Student: The target is zinc finger BED domain-containing protein 5-like, from Palaemon carinicauda.

Target sequence: MYSSYSSRRRNSIFRDLEDEEFISRLAYLSDIFGALNHLNLSFQGPDCTVTEFISKLGAFVRKLDMWMKNVESKRYGMFELLTTLEREPTNEFAQEIVHHLSLLKTELKHHFPEVTCAYVANPSSVDPADLLLGPGNKWNL

Starting minibinder: MTVEEIAKKFYENIKNMPKGGKISSLYPAPYDDVKRLLKAKPELRGEYLDLPMEELEYLDKIINS

In silico complex, binder last:
């Protein structure tokens, strides 16, 4: 009649796929990778000049600024996958998104300083191949 | 949308990222998130996250450390 019991099977408390914050992070990262893939494809046209390249980068920087403002206003419509979740990002996650978008803007200006300088005054000094053939594949560990 | 559908979209976008050039340095390093996903759902490594062999070997090392 007795069940001497006592199991320590607390099994469900740490499953990552049930962690709503983790799922939101995956959705956000996927949306960011998609946006960067789209930007990269826009540079591959046969008629992308140095001026057009710099213009597209500048437009992307302005888009990042707009996205940061939208997130600060709790608007996430620019993130297609993130918005399909039935859960609004927490304030902490929203702050992480804004911080990441700010870092992305900084990184873009670091690797493509032409976008922040008056290259319009001397665009002939910029070689498009130097802009596109830089080092680094982040998966190249 | 299910977690599996999100993971598949995530993989598709990683698969399509450029492998070199300055633009590739703008991409975040998703290693911790991929590690957590594959620990929770190991079957995705073979069916849904078809990463290059080198990246799979690196992730295996990290996941098993």
């Amino acid at each position: 009649m007795y069940s001497s019991y006592s199991s320590r099977r607390r099994n469900s408390i740490f499953r990552d796929l049930e962690d709503e914050e983790f799922i939101s992070r995956l959705a956000y990262l996927s949306d960011i990778f998609g946006a960067l893939n789209h930007l990269n494809l826009s540079f591959q046209g046969p008629d992308c000049t140095v001026t057009e390249f710099i213009s597209k980068l500048g437009a992307f920087v302005r888009k990042l600024d707009m996205w940061m403002k939208n997130v600060e206003s709790k608007r996430y419509g620019m993130f297609e996958l993130l918005t399909t979740l039935e859960r609004e990002p927490t304030n902490e996650f929203a702050q992480e998104i804004v911080h990441h978008l700010s870092l992305l803007k900084t990184e873009l200006k670091h690797h493509f300083p032409e976008v922040t300088c008056a290259y319009v005054a001397n665009p002939s000094s910029v070689d498009p191949a130097d802009l596109l053939l830089g080092p680094g594949n982040k998966w190249n560990l | 949308m299910t977690v599996e559908e999100i993971a598949k979209k995530f993989y598709e976008n990683i698969k399509n990222m450029p492998k070199g050039g300055k633009i590739s340095s703008l991409y975040p390093a998703p290693y911790d998130d991929v590690k957590r996903l594959l620990k929770a759902k190991p079957e995705l490594r073979g069916e849904y996250l078809d990463l290059p062999m080198e990246e799979l070997e690196y992730l295996d090392k990290i996941i098993n450390s």

Tutor: Every structure and outcome here is a computed prediction, untested by experiment.

Student: The first candidate is Ala7→Arg, in the binder's first helix, where alanine has no lasting target contact.

Tutor: It ranks far worse, and the model cannot place it reliably, so contacts offer no explanation. The start remains the template, our best design so far.

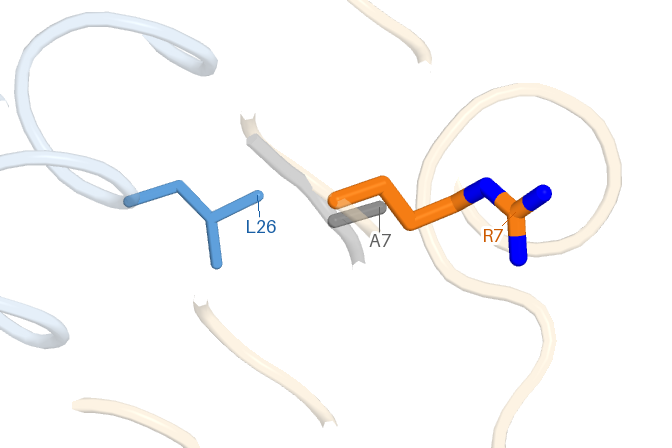
Ala7→Arg near target Leu26, with the old side chain gray, the new orange and the target blue. Only one of the repeated predictions is pictured each time, with dashes for its possible hydrogen bonds; some don't hold up in repeat predictions, and the text doesn't count them.

Student: What about Pro18→Val, Lys22→Asn and Glu55→Phe? In the binder's loop, Pro18 touches target Asn40, and Lys22 meets target Phe112 and hydrogen-bonds to the His111 backbone. Glu55, in the third helix, has no partner.

Tutor: Computed binding drops sharply, leaving the placement uncertain. Lost loop contacts may matter, but no swap is isolated.

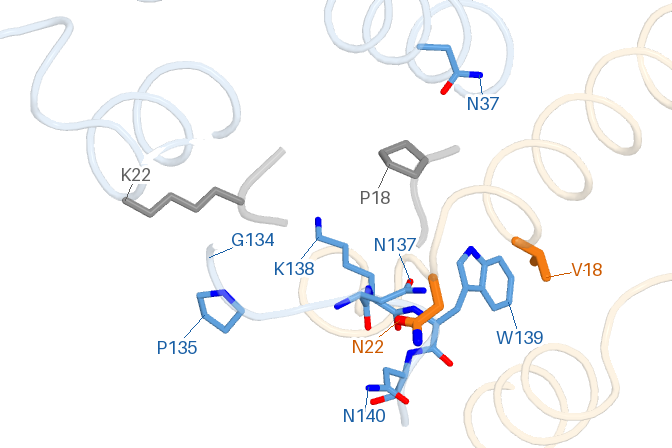
Lys22→Asn and Pro18→Val overlaid on the template's pose, near target Asn37 and Trp139.

Student: Suppose Ala7→Arg comes with Asn13→Gln? First-helix Asn13 hydrogen-bonds to target Ser30 and Asn37 and touches Phe33.

Tutor: That ranks worse than the template, with no dependable placement. The loss is smaller than with Arg7 alone, so glutamine may help.

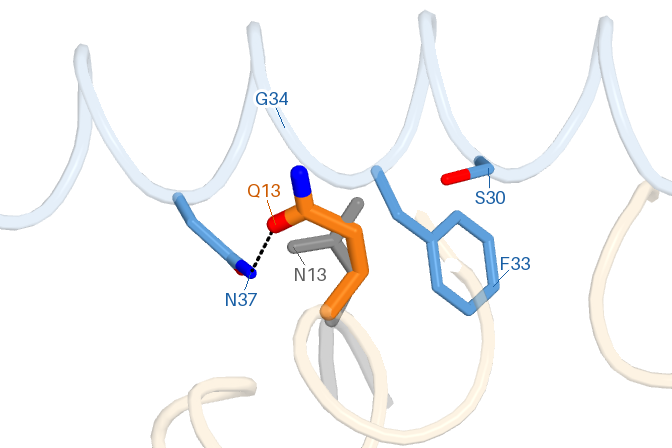
Asn13→Gln beside target Ser30, Phe33, Gly34 and Asn37.

Student: And Lys19→Met, Ile23→Tyr and Asp33→Asn? In the loop, Lys19 is free, while Ile23 nestles among target Leu39, Asn40, Phe43 and Phe112. Second-helix Asp33 touches target Phe22 and Leu29 and pairs with Arg25.

Tutor: By the model, this is far less likely to bind, and its position is unresolved. Tyrosine may crowd that site, or the lost salt bridge may count.

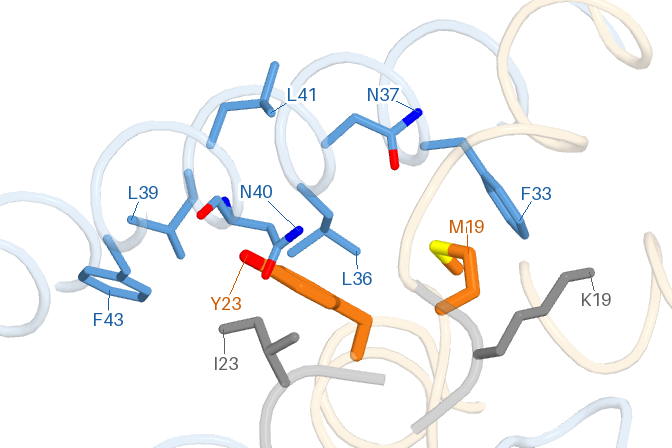
Ile23→Tyr and Lys19→Met overlaid on the template's pose, near target Leu39, Asn40 and Phe43.

Student: How about Phe10→Ile, Asn13→Lys and Gly21→Lys? First-helix Phe10 lies against target Leu26, Leu29 and Ser30, Asn13 bonds as before, and loop Gly21 has no steady partner.

Tutor: It ranks far worse and cannot be docked with confidence. Isoleucine may cover the leucines poorly, though any of these swaps could be responsible.

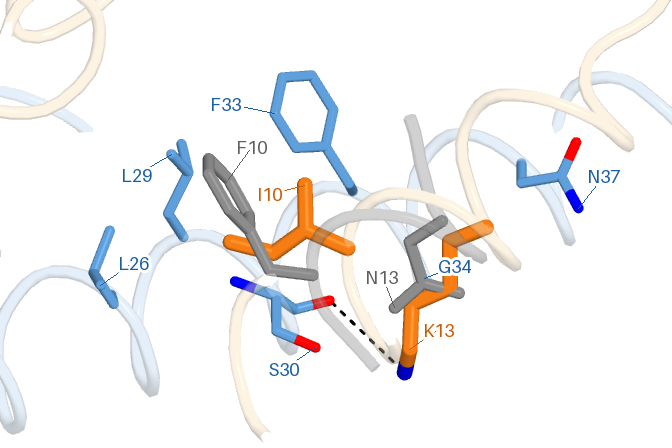
Asn13→Lys and Phe10→Ile near target Leu26, Leu29, Ser30 and Asn37.

Student: What does Pro52→Ala do? This third-helix proline makes no regular target contact.

Tutor: It ranks better and becomes the template. Alanine makes none either, but the binder shifts: Ile23 gains target Leu36, and Leu37 gains target Arg25. Alanine suits helices better than proline, so the benefit may come through the binder's fold.

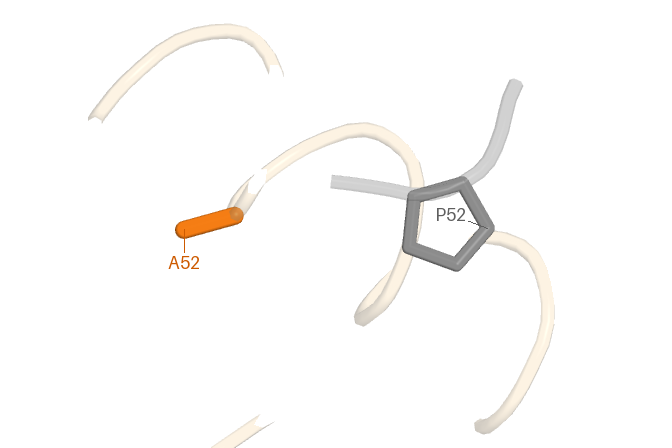
Pro52→Ala, with the earlier binder overlaid on the new pose and no target residue nearby.

Student: Next are Phe10→Tyr and Tyr27→Ser. Phe10 now also touches target Phe33. Second-helix Tyr27 rests on target Phe33 and Leu36, hydrogen-bonding to Leu36 and Asn37.

Tutor: Computed binding falls steeply, and the binder moves. Tyr10 keeps the same partners, but Ser27 loses touch, which suggests the missing Tyr27 ring is the larger cost.

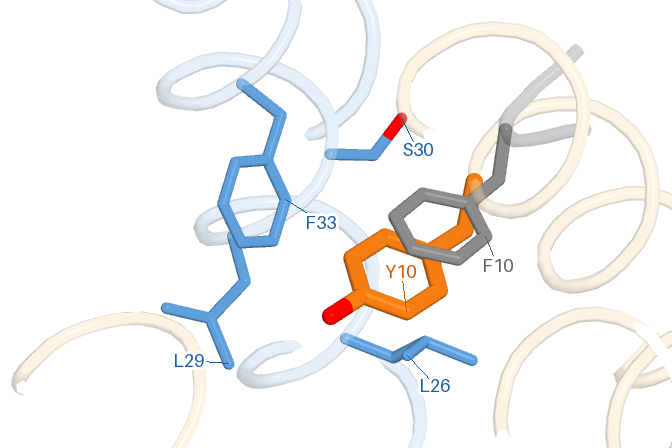
Phe10→Tyr against target Leu26, Leu29, Ser30 and Phe33.

Student: And Leu49→Asp? This third-helix leucine contacts target Phe22 and Leu26.

Tutor: The candidate ranks far worse. Aspartate loses those contacts and the pose changes, probably because a charge is costly among greasy side chains.

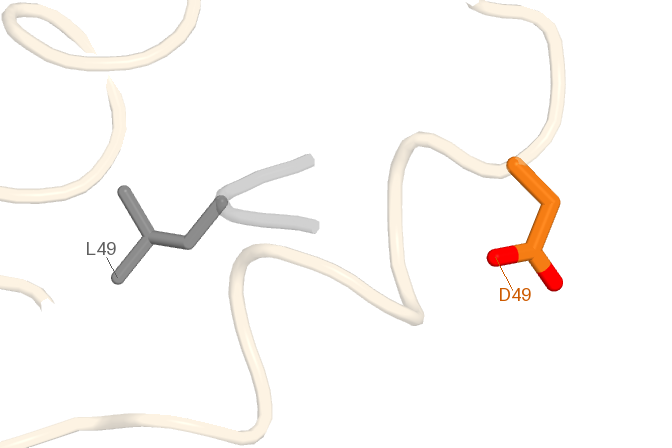
Leu49→Asp, with the earlier binder overlaid on the new pose and no target residue nearby.

Student: What of Ile6→Tyr, Phe10→Met and Val34→Gly? First-helix Ile6 touches target Leu26, Ala27, Leu81 and Leu85, Phe10 covers its usual patch, and second-helix Val34 meets target Leu29.

Tutor: Predicted binding goes far down, with no trustworthy placement. The swaps all reshape hydrophobic contacts, and glycine may also loosen the helix.

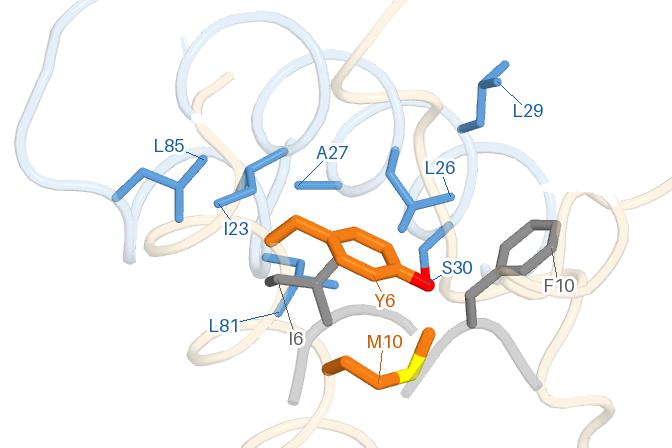
Phe10→Met and Ile6→Tyr overlaid on the template's pose, near target Leu26, Leu29 and Leu81.

Student: How does Ala7→Leu fare? Alanine now just grazes target Leu26.

Tutor: It ranks worse. Leu7 settles against Leu26, but binder Ile6 loses target Leu26 and Ala27. The new contact seems to come at a neighbor's expense.

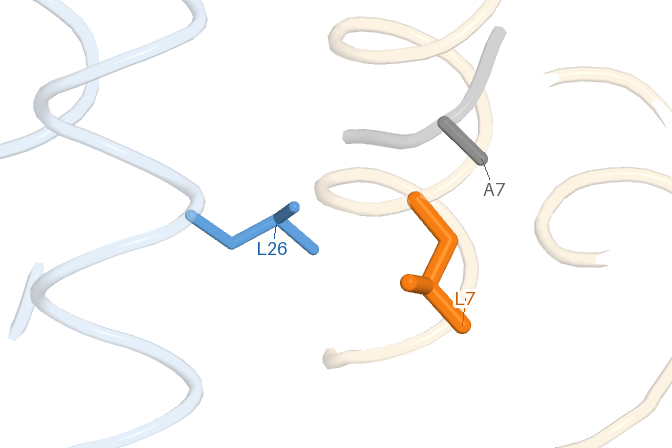
Ala7→Leu beside target Leu26.

Student: And Met1→Val with Asn13→Leu? Terminal Met1 touches target Leu81 and Thr84, and Asn13 bonds to target Ser30 and Asn37.

Tutor: The ranking is about level, and the template stays. Val1 meets target Thr84 and Leu85. Leu13 leans on Ser30 and keeps its backbone bond to Asn37, so the Ser30 hydrogen bonds look dispensable.

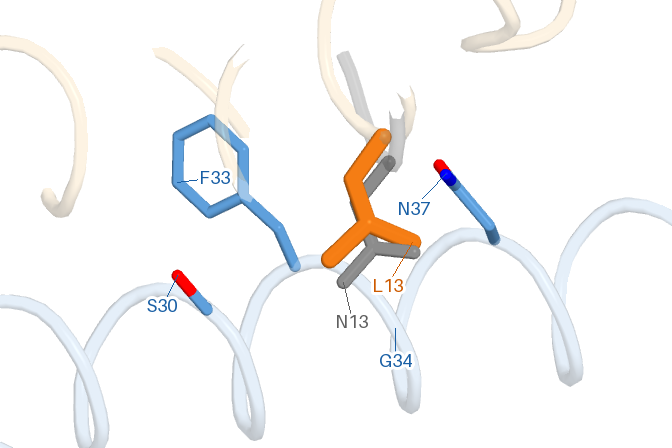
Asn13→Leu near target Ser30, Phe33, Gly34 and Asn37.

Student: What about Lys22→Thr and Leu49→Phe? Lys22 now touches target Phe53, and Leu49 target Phe22 and Leu26.

Tutor: The model finds binding far less likely. Thr22 keeps Phe53 and adds target Phe112, while Phe49 retains only Leu26. Binder Ile23 and Tyr27 also lose contacts, so the disturbance may spread.

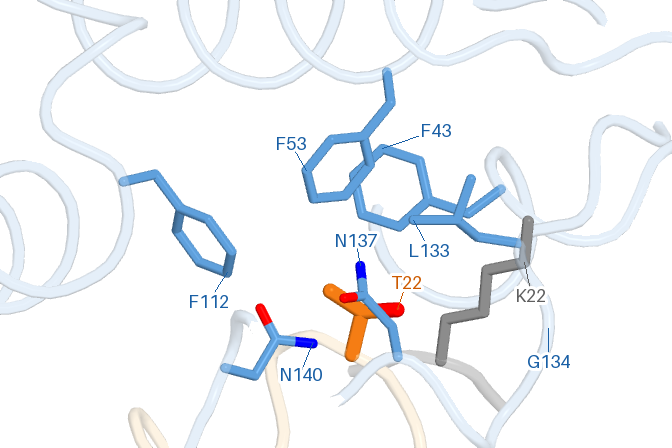
Lys22→Thr near target Phe43, Phe53 and Phe112.

Student: What does Ala7→Arg do on this template, where alanine brushes target Leu26?

Tutor: It ranks better and is carried forward. Arginine also only brushes Leu26, so its own contacts explain little, though binder Met17 and Tyr31 gain target Phe33. The same swap ranks far worse without Pro52→Ala, so its effect depends on the background.

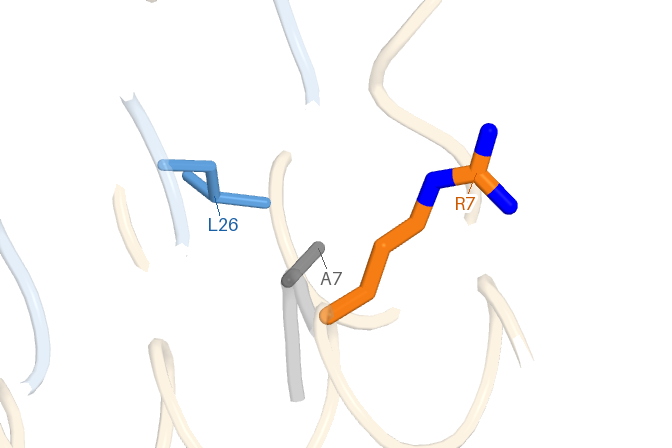
Ala7→Arg beside target Leu26.

Student: Now Ile14→Gln, Gly21→Asp and Lys41→His. First-helix Ile14 touches target Phe33. In the loops, Gly21 skims target Asn40 and Gln44, and Lys41 meets target Phe22.

Tutor: Computed binding plunges, and no clear arrangement emerges. Polar glutamine may suit Phe33 poorly, but the effects cannot be separated.

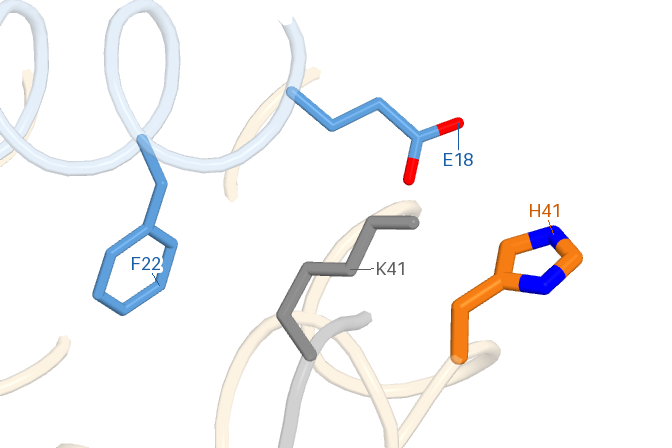
Lys41→His overlaid on the template's pose, near target Glu18 and Phe22.

Student: And Leu37→Val? This second-helix leucine lies against target Phe22, Arg25 and Leu26.

Tutor: That ranks worse. The binder shifts, and valine touches target Phe22 and Leu29. It probably lacks leucine's reach, and it favors helices less.

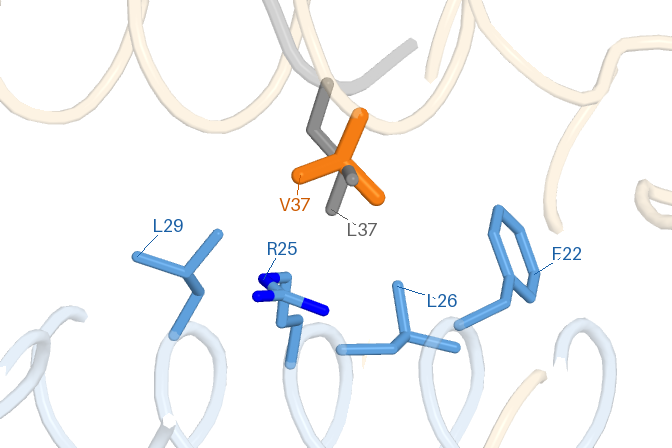
Leu37→Val among target Phe22, Arg25, Leu26 and Leu29.

Student: How about Asn13→Gln with Pro28→Lys? Asn13 still bonds to target Ser30 and Asn37, and second-helix Pro28 touches target Glu107.

Tutor: Computed binding goes up, making this the template. Gln13 leaves Ser30, touches target Gly34 and adds a hydrogen bond to Asn37. Lys28 has no lasting partner. Either the new bond or removing a helix proline could help.

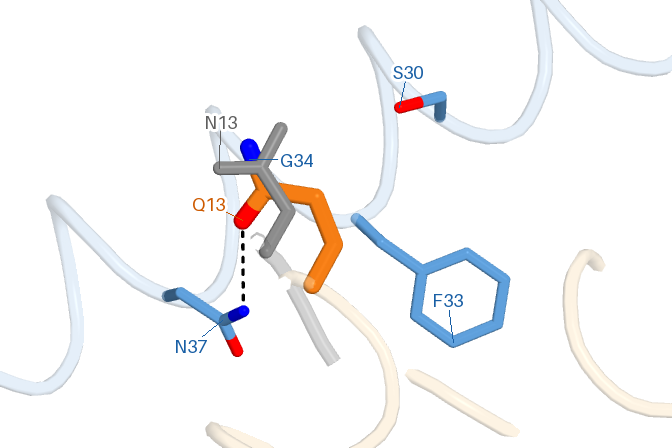
Asn13→Gln near target Ser30, Phe33, Gly34 and Asn37.

Student: What about Arg7→Gln, Gln13→Lys and Asp33→Tyr? Arg7 grazes target Leu26, Gln13 meets target Gly34 and Asn37, and Asp33 now touches only target Leu29.

Tutor: This ranks better and takes over as the template. Tyr33 spreads across target Tyr28, Leu29 and His100 and hydrogen-bonds to Glu96. Gln7 stays marginal, while Lys13 touches target Ser30 and keeps the backbone bond to Asn37. The ring's wider coverage is a plausible cause, though it is not isolated.

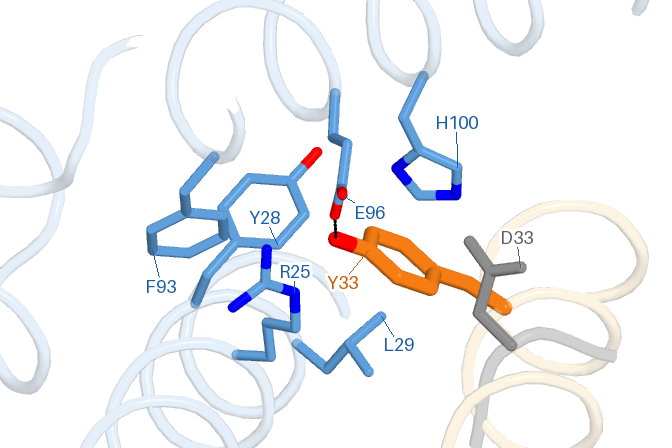
Asp33→Tyr among target Tyr28, Leu29, Glu96 and His100.

Student: And Leu38→Tyr, in the second helix, where leucine hardly reaches target Phe22?

Tutor: Computed binding is essentially unchanged, so the template stands. Tyrosine finds no steady partner, suggesting a peripheral position.

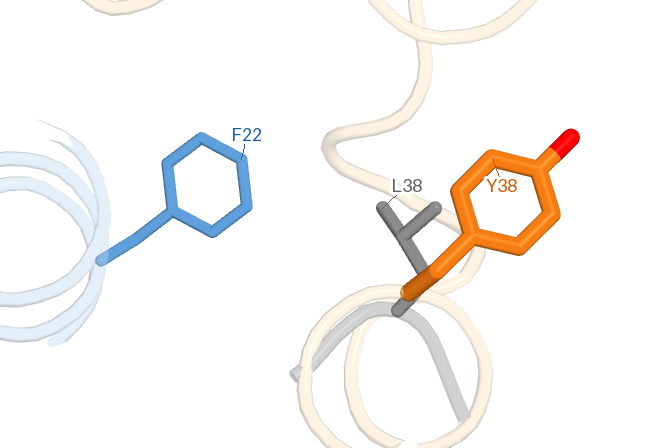
Leu38→Tyr near target Phe22.

Student: What happens with Ile6→Ser? Isoleucine sits among target Ile23, Leu26, Ala27 and Leu81.

Tutor: It ranks far worse, without a reliable placement. Small, polar serine probably cannot fill that hydrophobic patch.

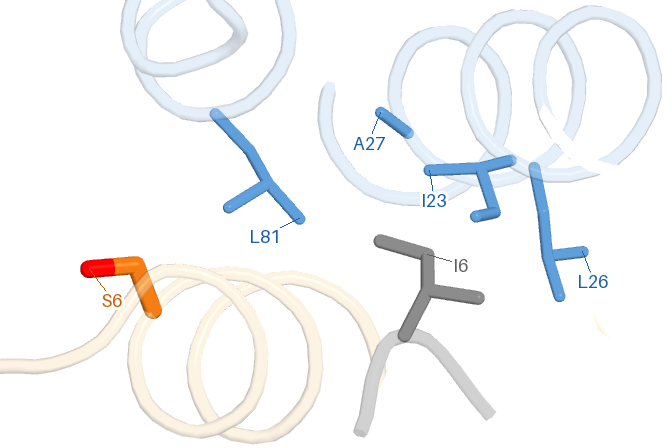
Ile6→Ser overlaid on the template's pose, near target Ile23, Leu26, Ala27 and Leu81.

Student: Which design is best overall?

Tutor: The one carrying Ala7→Gln, Asn13→Lys, Pro28→Lys, Asp33→Tyr and Pro52→Ala. It ranks far better than the start, with a confidently predicted interface.

Its sequence: MTVEEIQKKFYEKIKNMPKGGKISSLYKAPYDYVKRLLKAKPELRGEYLDLAMEELEYLDKIINS

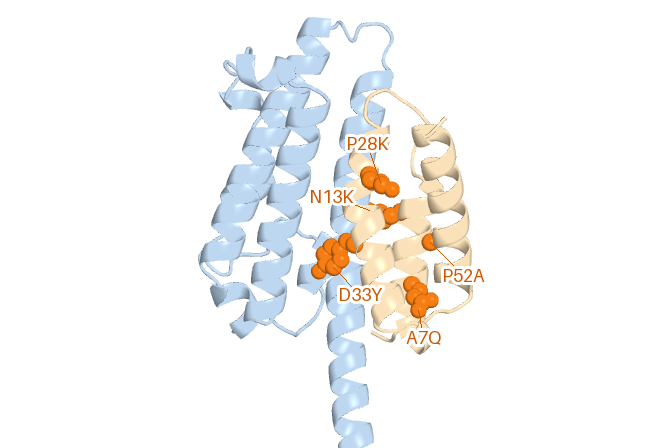
The final complex, with the target pale blue, the binder pale orange and side chains changed from the start as orange spheres.

Student: So what does this target want from a binder?

Tutor: The predictions favor well-fitted hydrophobic side chains along the target's helical face. Binder Ile6, Phe10 and Leu37 surround target Leu26, Ile14 covers target Phe33, and Ile23 fits by target Phe43 and Phe112. Tyrosines at binder positions 27 and 33 combine ring packing with hydrogen bonds. Away from the interface, alanine is preferred to proline at 52.

Binder position 13 accepts several side chains while its backbone bonds to target Asn37, position 38 tolerates tyrosine, and position 7 depends on context. Single swaps argue against serine at 6, leucine at 7, valine at 37 and aspartate at 49. Less directly, combined swaps argue against shrinking Tyr27, enlarging Ile23 or removing the ring at 10.